# Mutating a minibinder against NusA

The target is the probable transcription termination protein NusA from a Candidatus Woesearchaeota archaeon.

Target sequence: MKIKYDIKSMRFISIFEALTGAGVKDCFEHNDRIIFIVKKGDIKKALGVKARNVNKIEKTINKKIKIVEYSDKLEEFIRNIFFPCRIERIEKKDGTILVVPKDKHDRGKMIGKNAENLRLAEKIVKRFFNDVKEIKIPKNF

Starting binder sequence: EEEEEEEEAEELLKRYRKVLRRIKYFFKSGLISKEEFDEDANILKNFAKRKFGELGNKELEDEFVKEVDEVKKEVEQ

Backbone model:
Amino acid sequence: MKIKYDIKSMRFISIFEALTGAGVKDCFEHNDRIIFIVKKGDIKKALGVKARNVNKIEKTINKKIKIVEYSDKLEEFIRNIFFPCRIERIEKKDGTILVVPKDKHDRGKMIGKNAENLRLAEKIVKRFFNDVKEIKIPKNF
Amino acid sequence: EEEEEEEEAEELLKRYRKVLRRIKYFFKSGLISKEEFDEDANILKNFAKRKFGELGNKELEDEFVKEVDEVKKEVEQ
């Protein structure tokens, strides 16, 4: 995908790649957090042992980050975005992705305060899957 | 094994050179300031010192640090 990075994102990618060795497929800022979408297969490299790279990057760039492993398979990508939340099943109908959580605790975490996690998940998915319009997490399941 | 550490250090050098080339390009293209270039170059230099130190490869550490300093001089014109 052709992406217009702001200059800050381009610098963040450089720092991220230098520290982790992981390939970055996409990078953008969302609500004071920098989102890194890493190449499939590079998630362990990106996180490092015991996820220690996360803290190093956050300290270096003075921003909170989220690292998501890319997948060209929609269901797998959705599961990666919501990790470590547990998902019972994922259904797609007419551009709507129904994500059924394992329990109410996982549902709450997937949605987040003021639905911020859900909105972020939609933004991430839409950058790679053009036929997705929204993600819904049902109240009754 | 010592051969595995040398291969890892050589791969790190290639990675760091790629990143150095990229931030130089950002500066030459007018996308970042001289101050921003210096900040990123120094961050990269510090990563290299740390990683080559962990691998015990002072030779490649010194080589890359010298390369960073040379690029910094070059961009000062």

Every structure and binding outcome described here was computed, not measured.

## Round 1: Asn46→Thr

Asn46, on the binder's second helix, had no steady contact with the target. Compared with the starting design, the first template, the threonine variant was predicted to bind about equally well. Thr46 made no lasting contact either, although the binder's Arg50 now lay near the like-charged target Lys56. The template was unchanged.

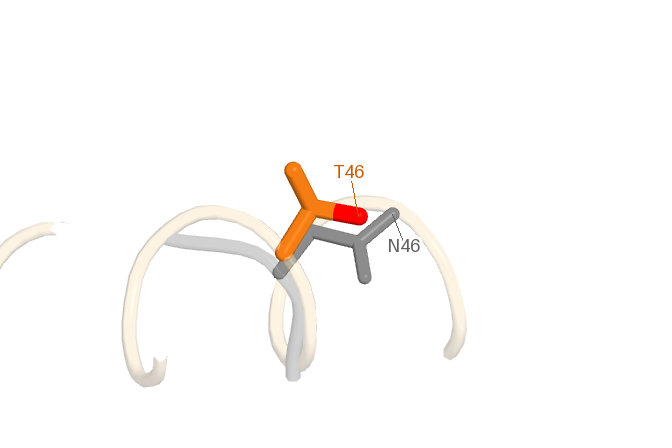
Asn46→Thr, with the old side chain gray and the new one orange; target residues, blue in these close-ups, are too distant to appear. Only one of the repeated predictions is pictured each time, with dashes for its possible hydrogen bonds; the text counts only contacts that most of the models share.

## Round 2: Glu10→Lys + Lys51→Thr

Glu10, on the first helix, made no steady target contact, while Lys51, on the second, sat near the target's positive Arg52 and Lys56. The predicted binding outlook was strongly negative, and the template stayed. The variant could not be placed reliably on the target. Removing a like charge should ease repulsion, so the earlier contacts did not explain this result.

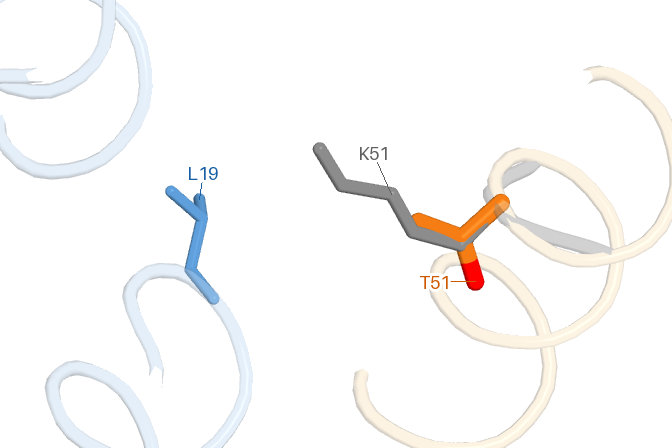
Lys51→Thr beside target Leu19, with the variant laid onto the template's pose.

## Round 3: Asn46→Thr + Phe47→Leu

Asn46 had no target partner, but its neighbor Phe47 rested against target Ile15, Ala18, Leu19 and Thr60. With both mutations, the binder was predicted to rank above the template, and it became the new one. Thr46 still made no steady contact, and Leu47 touched only Leu19. Since Thr46 alone had been neutral, leucine probably made the difference. The smaller side chain may have let the helix settle more comfortably, though the contacts alone did not show why.

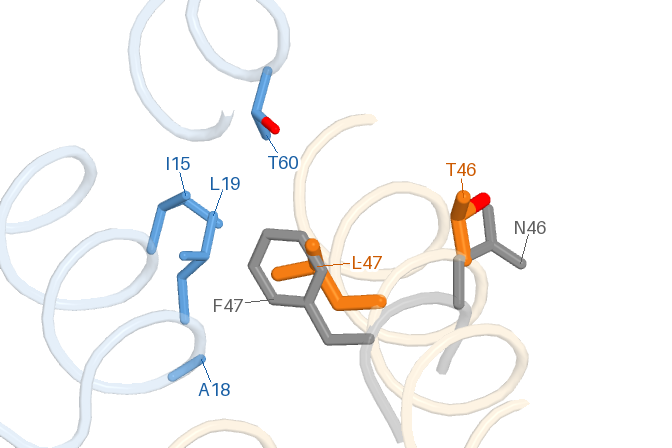
Phe47→Leu and Asn46→Thr, with target Ile15, Ala18, Leu19 and Thr60.

## Round 4: Tyr16→Trp + Asp40→Glu

Tyr16, on the first helix, lay against target Ala18, and Asp40, on the second, formed a salt bridge with target Arg11. Predicted binding was far worse than the template's, and the pair was dropped. No dependable binding mode emerged. Both mutations preserved the general chemistry but enlarged the side chain, and either could have upset a close fit.

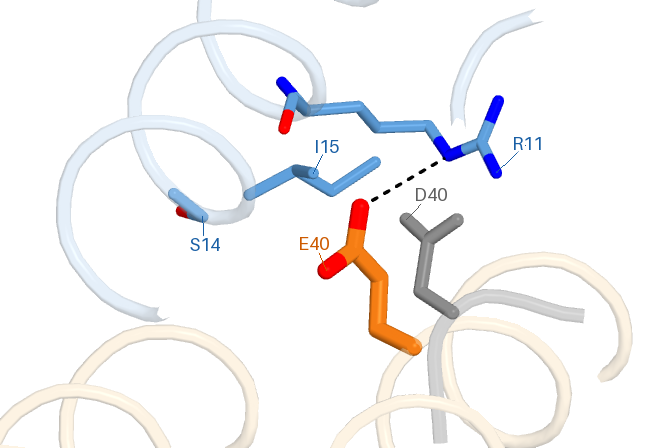
Asp40→Glu, with target Arg11, Ser14 and Ile15.

## Round 5: Arg22→Glu + Glu36→Leu

On the first helix, Arg22 hydrogen-bonded to target Ser14 and paired with Glu17. On the second, Glu36 lay along target Arg11 and formed a salt bridge with it. The computed outlook for binding was very poor, so the template was retained. The variant's position was uncertain, plausibly because two charge pairs were removed at once and an acid was placed opposite target Glu17.

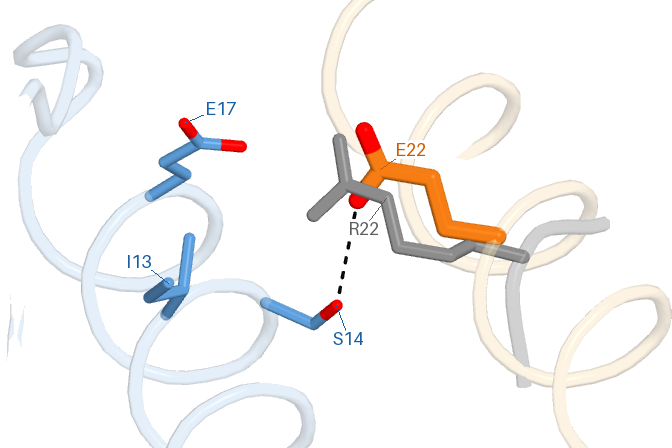
Arg22→Glu, with target Ile13, Ser14 and Glu17.

## Round 6: Glu3→Leu + Tyr16→Ala

Both positions were on the first helix, where Glu3 had no steady target contact and Tyr16 covered target Ala18. This binder was expected to rank far below the template and was set aside. It found no convincing placement. Losing the ring over Ala18 seemed the likelier cause, although the pair did not separate the two effects.

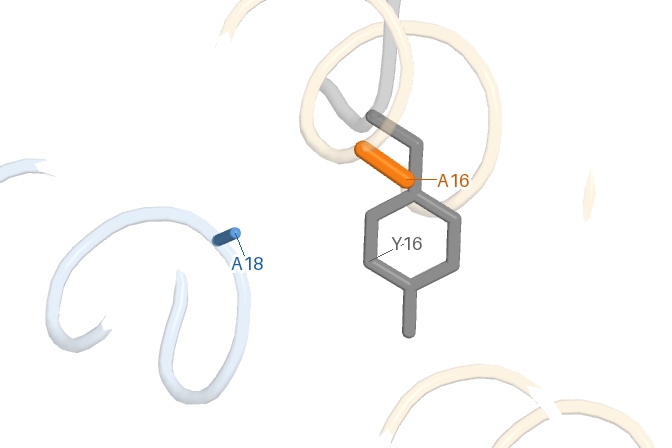
Tyr16→Ala beside target Ala18.

## Round 7: Glu39→Asp + Asp40→Glu

These adjacent acids on the second helix both formed salt bridges with target Arg11. The swapped variant was predicted to bind far less well than the template, which stayed in place. Its docking was unreliable even though the net charge was identical. Salt bridges depend on reach and angle, so shortening one acid and lengthening the other may have misaligned them.

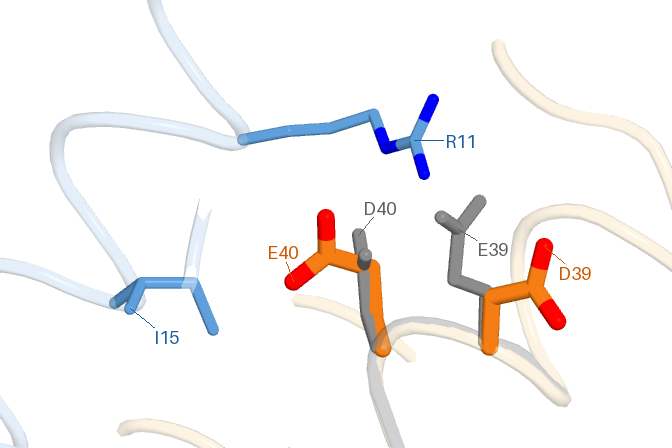
Glu39→Asp and Asp40→Glu, with target Arg11 and Ile15, the variant laid onto the template's pose.

## Round 8: Glu1→Asp + Phe26→Arg

Glu1, at the binder's N-terminus, had no lasting target contact, whereas Phe26, on the first helix, nestled against target Ile7 and Met10. The modelled binding outlook was sharply negative, and neither mutation was kept. No trustworthy complex was obtained. Arginine probably suited this hydrophobic patch poorly, and it also brought a positive charge toward target Arg11.

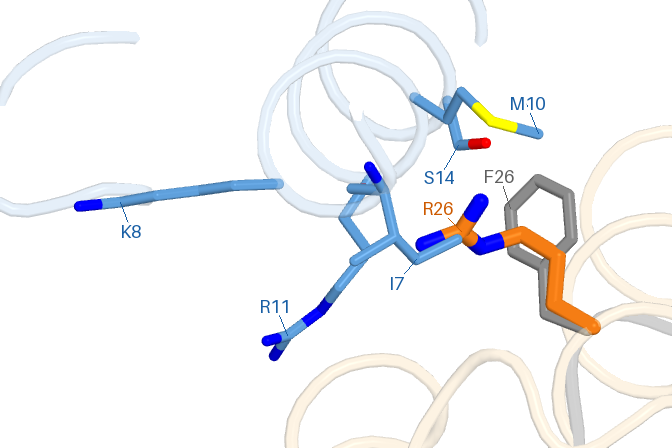
Phe26→Arg, with target Ile7, Lys8, Met10, Arg11 and Ser14, the variant laid onto the template's pose.

## Round 9: Glu7→Trp + Leu47→Arg

Glu7, on the first helix, had no steady target partner, and Leu47 touched target Leu19. With these mutations, predicted binding fell far below that of the template, which was kept. The binder's orientation was left in doubt. A positive charge between target Leu19 and Lys56 was a plausible cause, though the bulky tryptophan could not be ruled out.

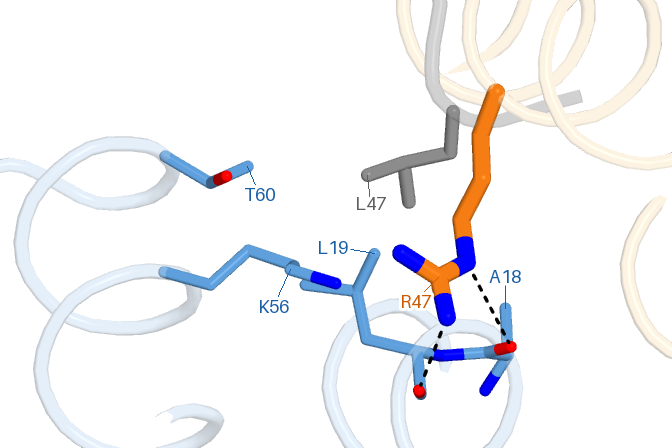
Leu47→Arg, with target Ala18, Leu19, Lys56 and Thr60.

## Round 10: Val19→Ala + Arg22→Asn

Val19, on the first helix, fitted against target Ser14 and Ala18, and Arg22 bonded to target Ser14 and Glu17. Set against the template, the variant was predicted to bind far worse and was discarded. Ala19 only grazed its two partners, and Asn22 scarcely reached Ser14. The binder's Lys18 took up a salt bridge with Glu17, but this apparently could not compensate for shortening two central side chains.

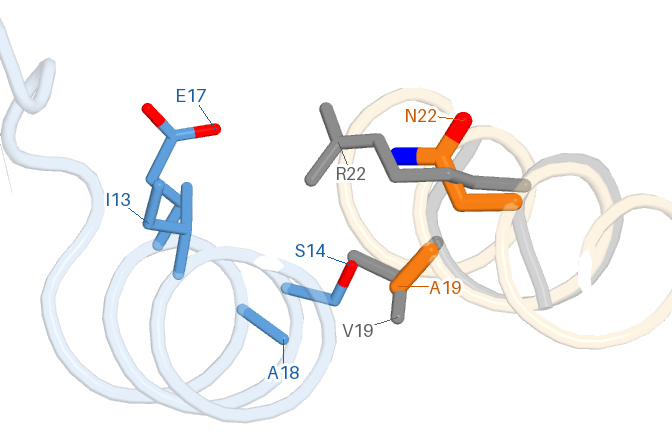
Val19→Ala and Arg22→Asn, with target Ile13, Ser14, Glu17 and Ala18.

## Round 11: Glu36→Ile + Leu47→Phe

Glu36 had both side-chain contact and a salt bridge with target Arg11, while Leu47 met target Leu19. The predicted outlook was much worse for binding, and the template stood. Ile36 still leaned on Arg11 but could not pair with its charge, and Phe47 reached target Ile15, Leu19 and Thr60. Both the lost salt bridge and the return to phenylalanine may have contributed.

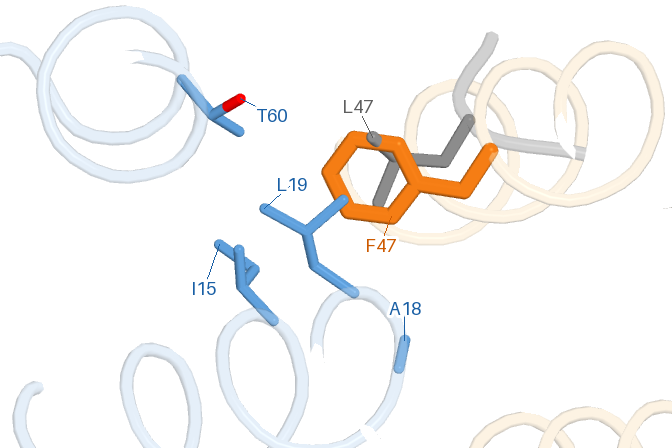
Leu47→Phe, with target Ile15, Ala18, Leu19 and Thr60.

## Round 12: Arg15→Gln + Asp40→Glu

Arg15, on the first helix, hydrogen-bonded to the backbone of target Ala18 and lay over Ala18 and the loop residue Gly21. Asp40 paired with target Arg11. The double mutant was expected to rank far behind the template as a binder and was not kept. It had no well-defined placement. Glutamine may have been too short to reach the backbone, but Asp40→Glu, shared with rounds 4 and 7, was also suspect.

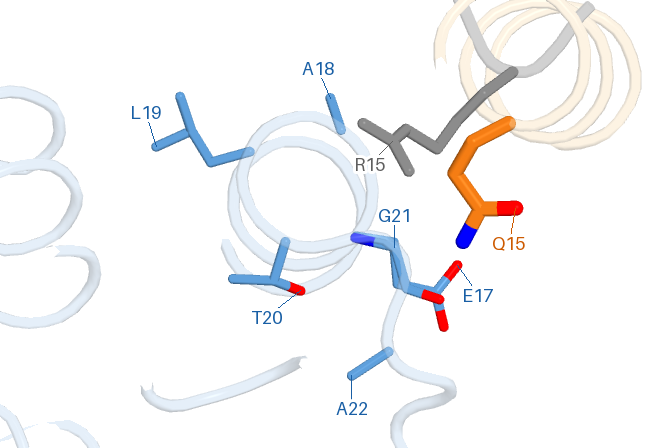
Arg15→Gln, with the target stretch from Glu17 to Ala22.

## Round 13: Tyr16→His

The binder's Tyr16 rested on target Ala18. Histidine here was predicted to bind far worse than the template, so tyrosine stayed. This single mutation was enough to make the docking unreliable. Together with the tryptophan and alanine variants, it suggested that the site needs a ring of tyrosine's particular size and shape.

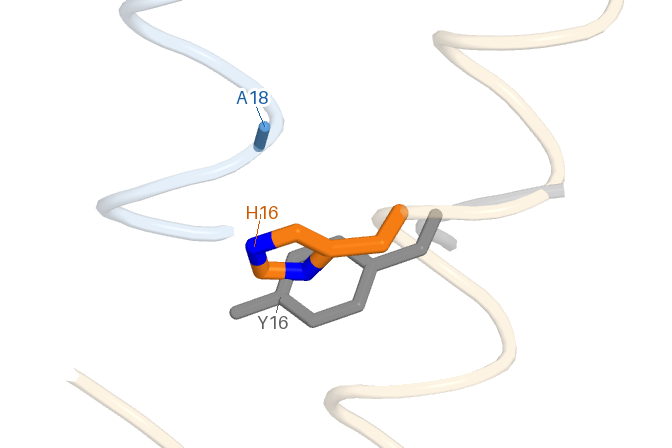
Tyr16→His beside target Ala18.

## Round 14: Glu4→Ile + Glu36→Asp

Glu4, on the first helix, had no steady target contact, and Glu36 lay against target Arg11 in a salt bridge. The computed binding outlook was negative, and the template was unchanged. Ile4 gained no partner, and Asp36 kept both interactions, so the contacts offered no clear explanation. The decline was milder than in the variants with leucine or isoleucine at 36, consistent with the charge mattering there.

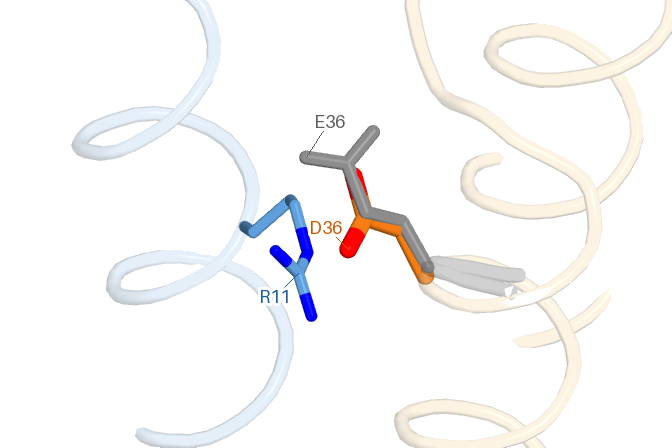
Glu36→Asp beside target Arg11.

## Round 15: Arg50→Met

Arg50, on the second helix, made no steady target contact in the template. With methionine, the binder was predicted to rank higher and became the new template. Met50 settled against target Lys56. Elsewhere in the binder, Tyr16 gained a hydrogen bond to the backbone of target Ala18, and Lys51 touched target Leu19 and bonded to its backbone. Methionine can probably lie along the lysine's hydrocarbon stem without the repulsion an arginine would meet.

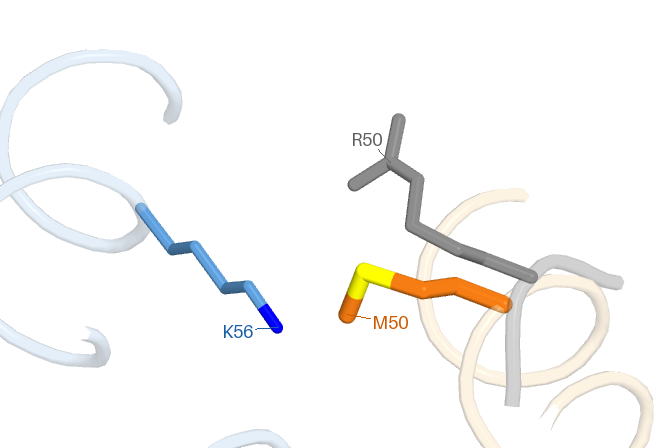
Arg50→Met beside target Lys56.

## Round 16: Lys28→Ser + Glu35→Asp

Neither Lys28, on the first helix, nor Glu35, on the second, had a lasting target contact. Predicted binding was about equivalent to the template's, and the mutations were not carried forward. The new residues also stayed clear of the target, which probably explained the tolerance.

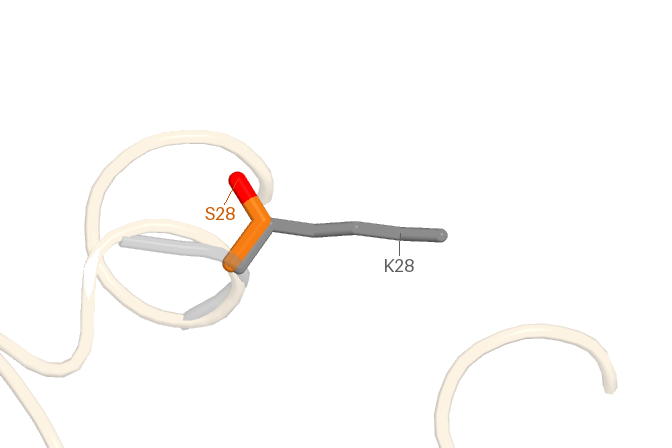
Lys28→Ser, with no target residue close enough to be drawn.

## Round 17: Leu12→Ala + Lys51→Thr

Leu12, on the first helix, had no steady target contact, while Lys51 touched target Leu19 and hydrogen-bonded to its backbone. The predicted binding outlook was positive, and this variant became the template.

Ala12 made no steady contact, and Thr51 only brushed Leu19. However, the binder's Arg15 gained a hydrogen bond to the Leu19 backbone, Thr46 reached target Thr60, and Leu47 reached target Lys56, while Tyr16 lost its backbone bond. The smaller side chains may have let the binder reseat itself, but neither mutation could be credited alone. Lys51→Thr had also appeared in round 2, so that loss may have come from Glu10→Lys or from the different template.

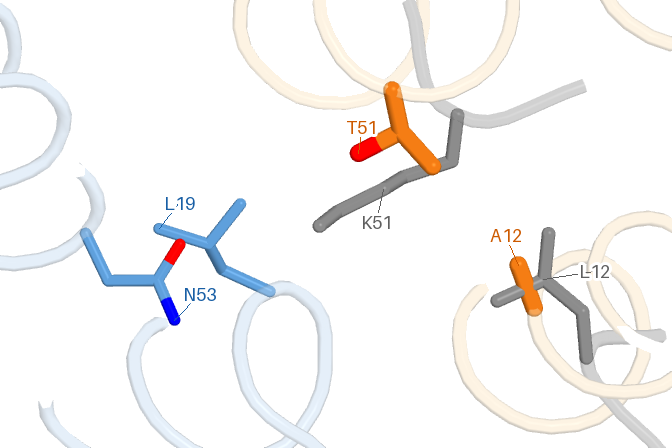
Leu12→Ala and Lys51→Thr, with target Leu19 and Asn53.

## The resulting design

The best design came from round 17 and carried Leu12→Ala + Asn46→Thr + Phe47→Leu + Arg50→Met + Lys51→Thr. It was predicted to bind far better than the starting design, with a confidently modelled interface.

Final binder sequence: EEEEEEEEAEEALKRYRKVLRRIKYFFKSGLISKEEFDEDANILKTLAKMTFGELGNKELEDEFVKEVDEVKKEVEQ

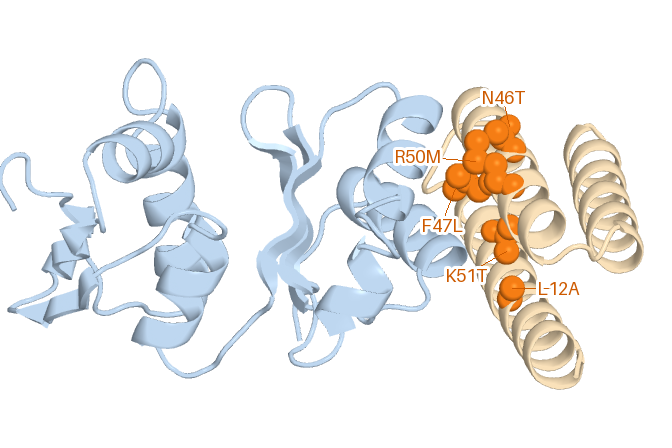
The final complex, with the target pale blue, the binder pale orange and the side chains that differ from the start as orange spheres.

## What this target wants from a binder

On the binder's first helix, the predictions favored keeping Tyr16 over target Ala18, where even one substitution was costly. They also favored Arg15 at the backbone of target Ala18 and Leu19, Val19 against target Ser14 and Ala18, and Arg22 at target Ser14 and Glu17. The binder's hydrophobic Phe26, Leu31 and Ile32 covered the area around target Ile7, although the last two were never varied.

Around target Arg11, the predictions favored three acids at their original lengths: Glu36, Glu39 and Asp40. Farther along the second helix, they favored uncharged side chains, with Leu47 and Met50 facing the surface formed by target Leu19, Lys56 and Thr60. In the final model, the binder's Ile43 and Thr46 extended that contact, and its Glu54 paired with target Lys56.

The predictions argued against arginine at binder positions 26, 47 and 50, against shortening or reversing the charge of Arg22, and against removing or resizing the acids facing Arg11. Most of these lessons came from paired mutations, so the evidence for individual residues was firmest for Tyr16, Leu47 and Met50.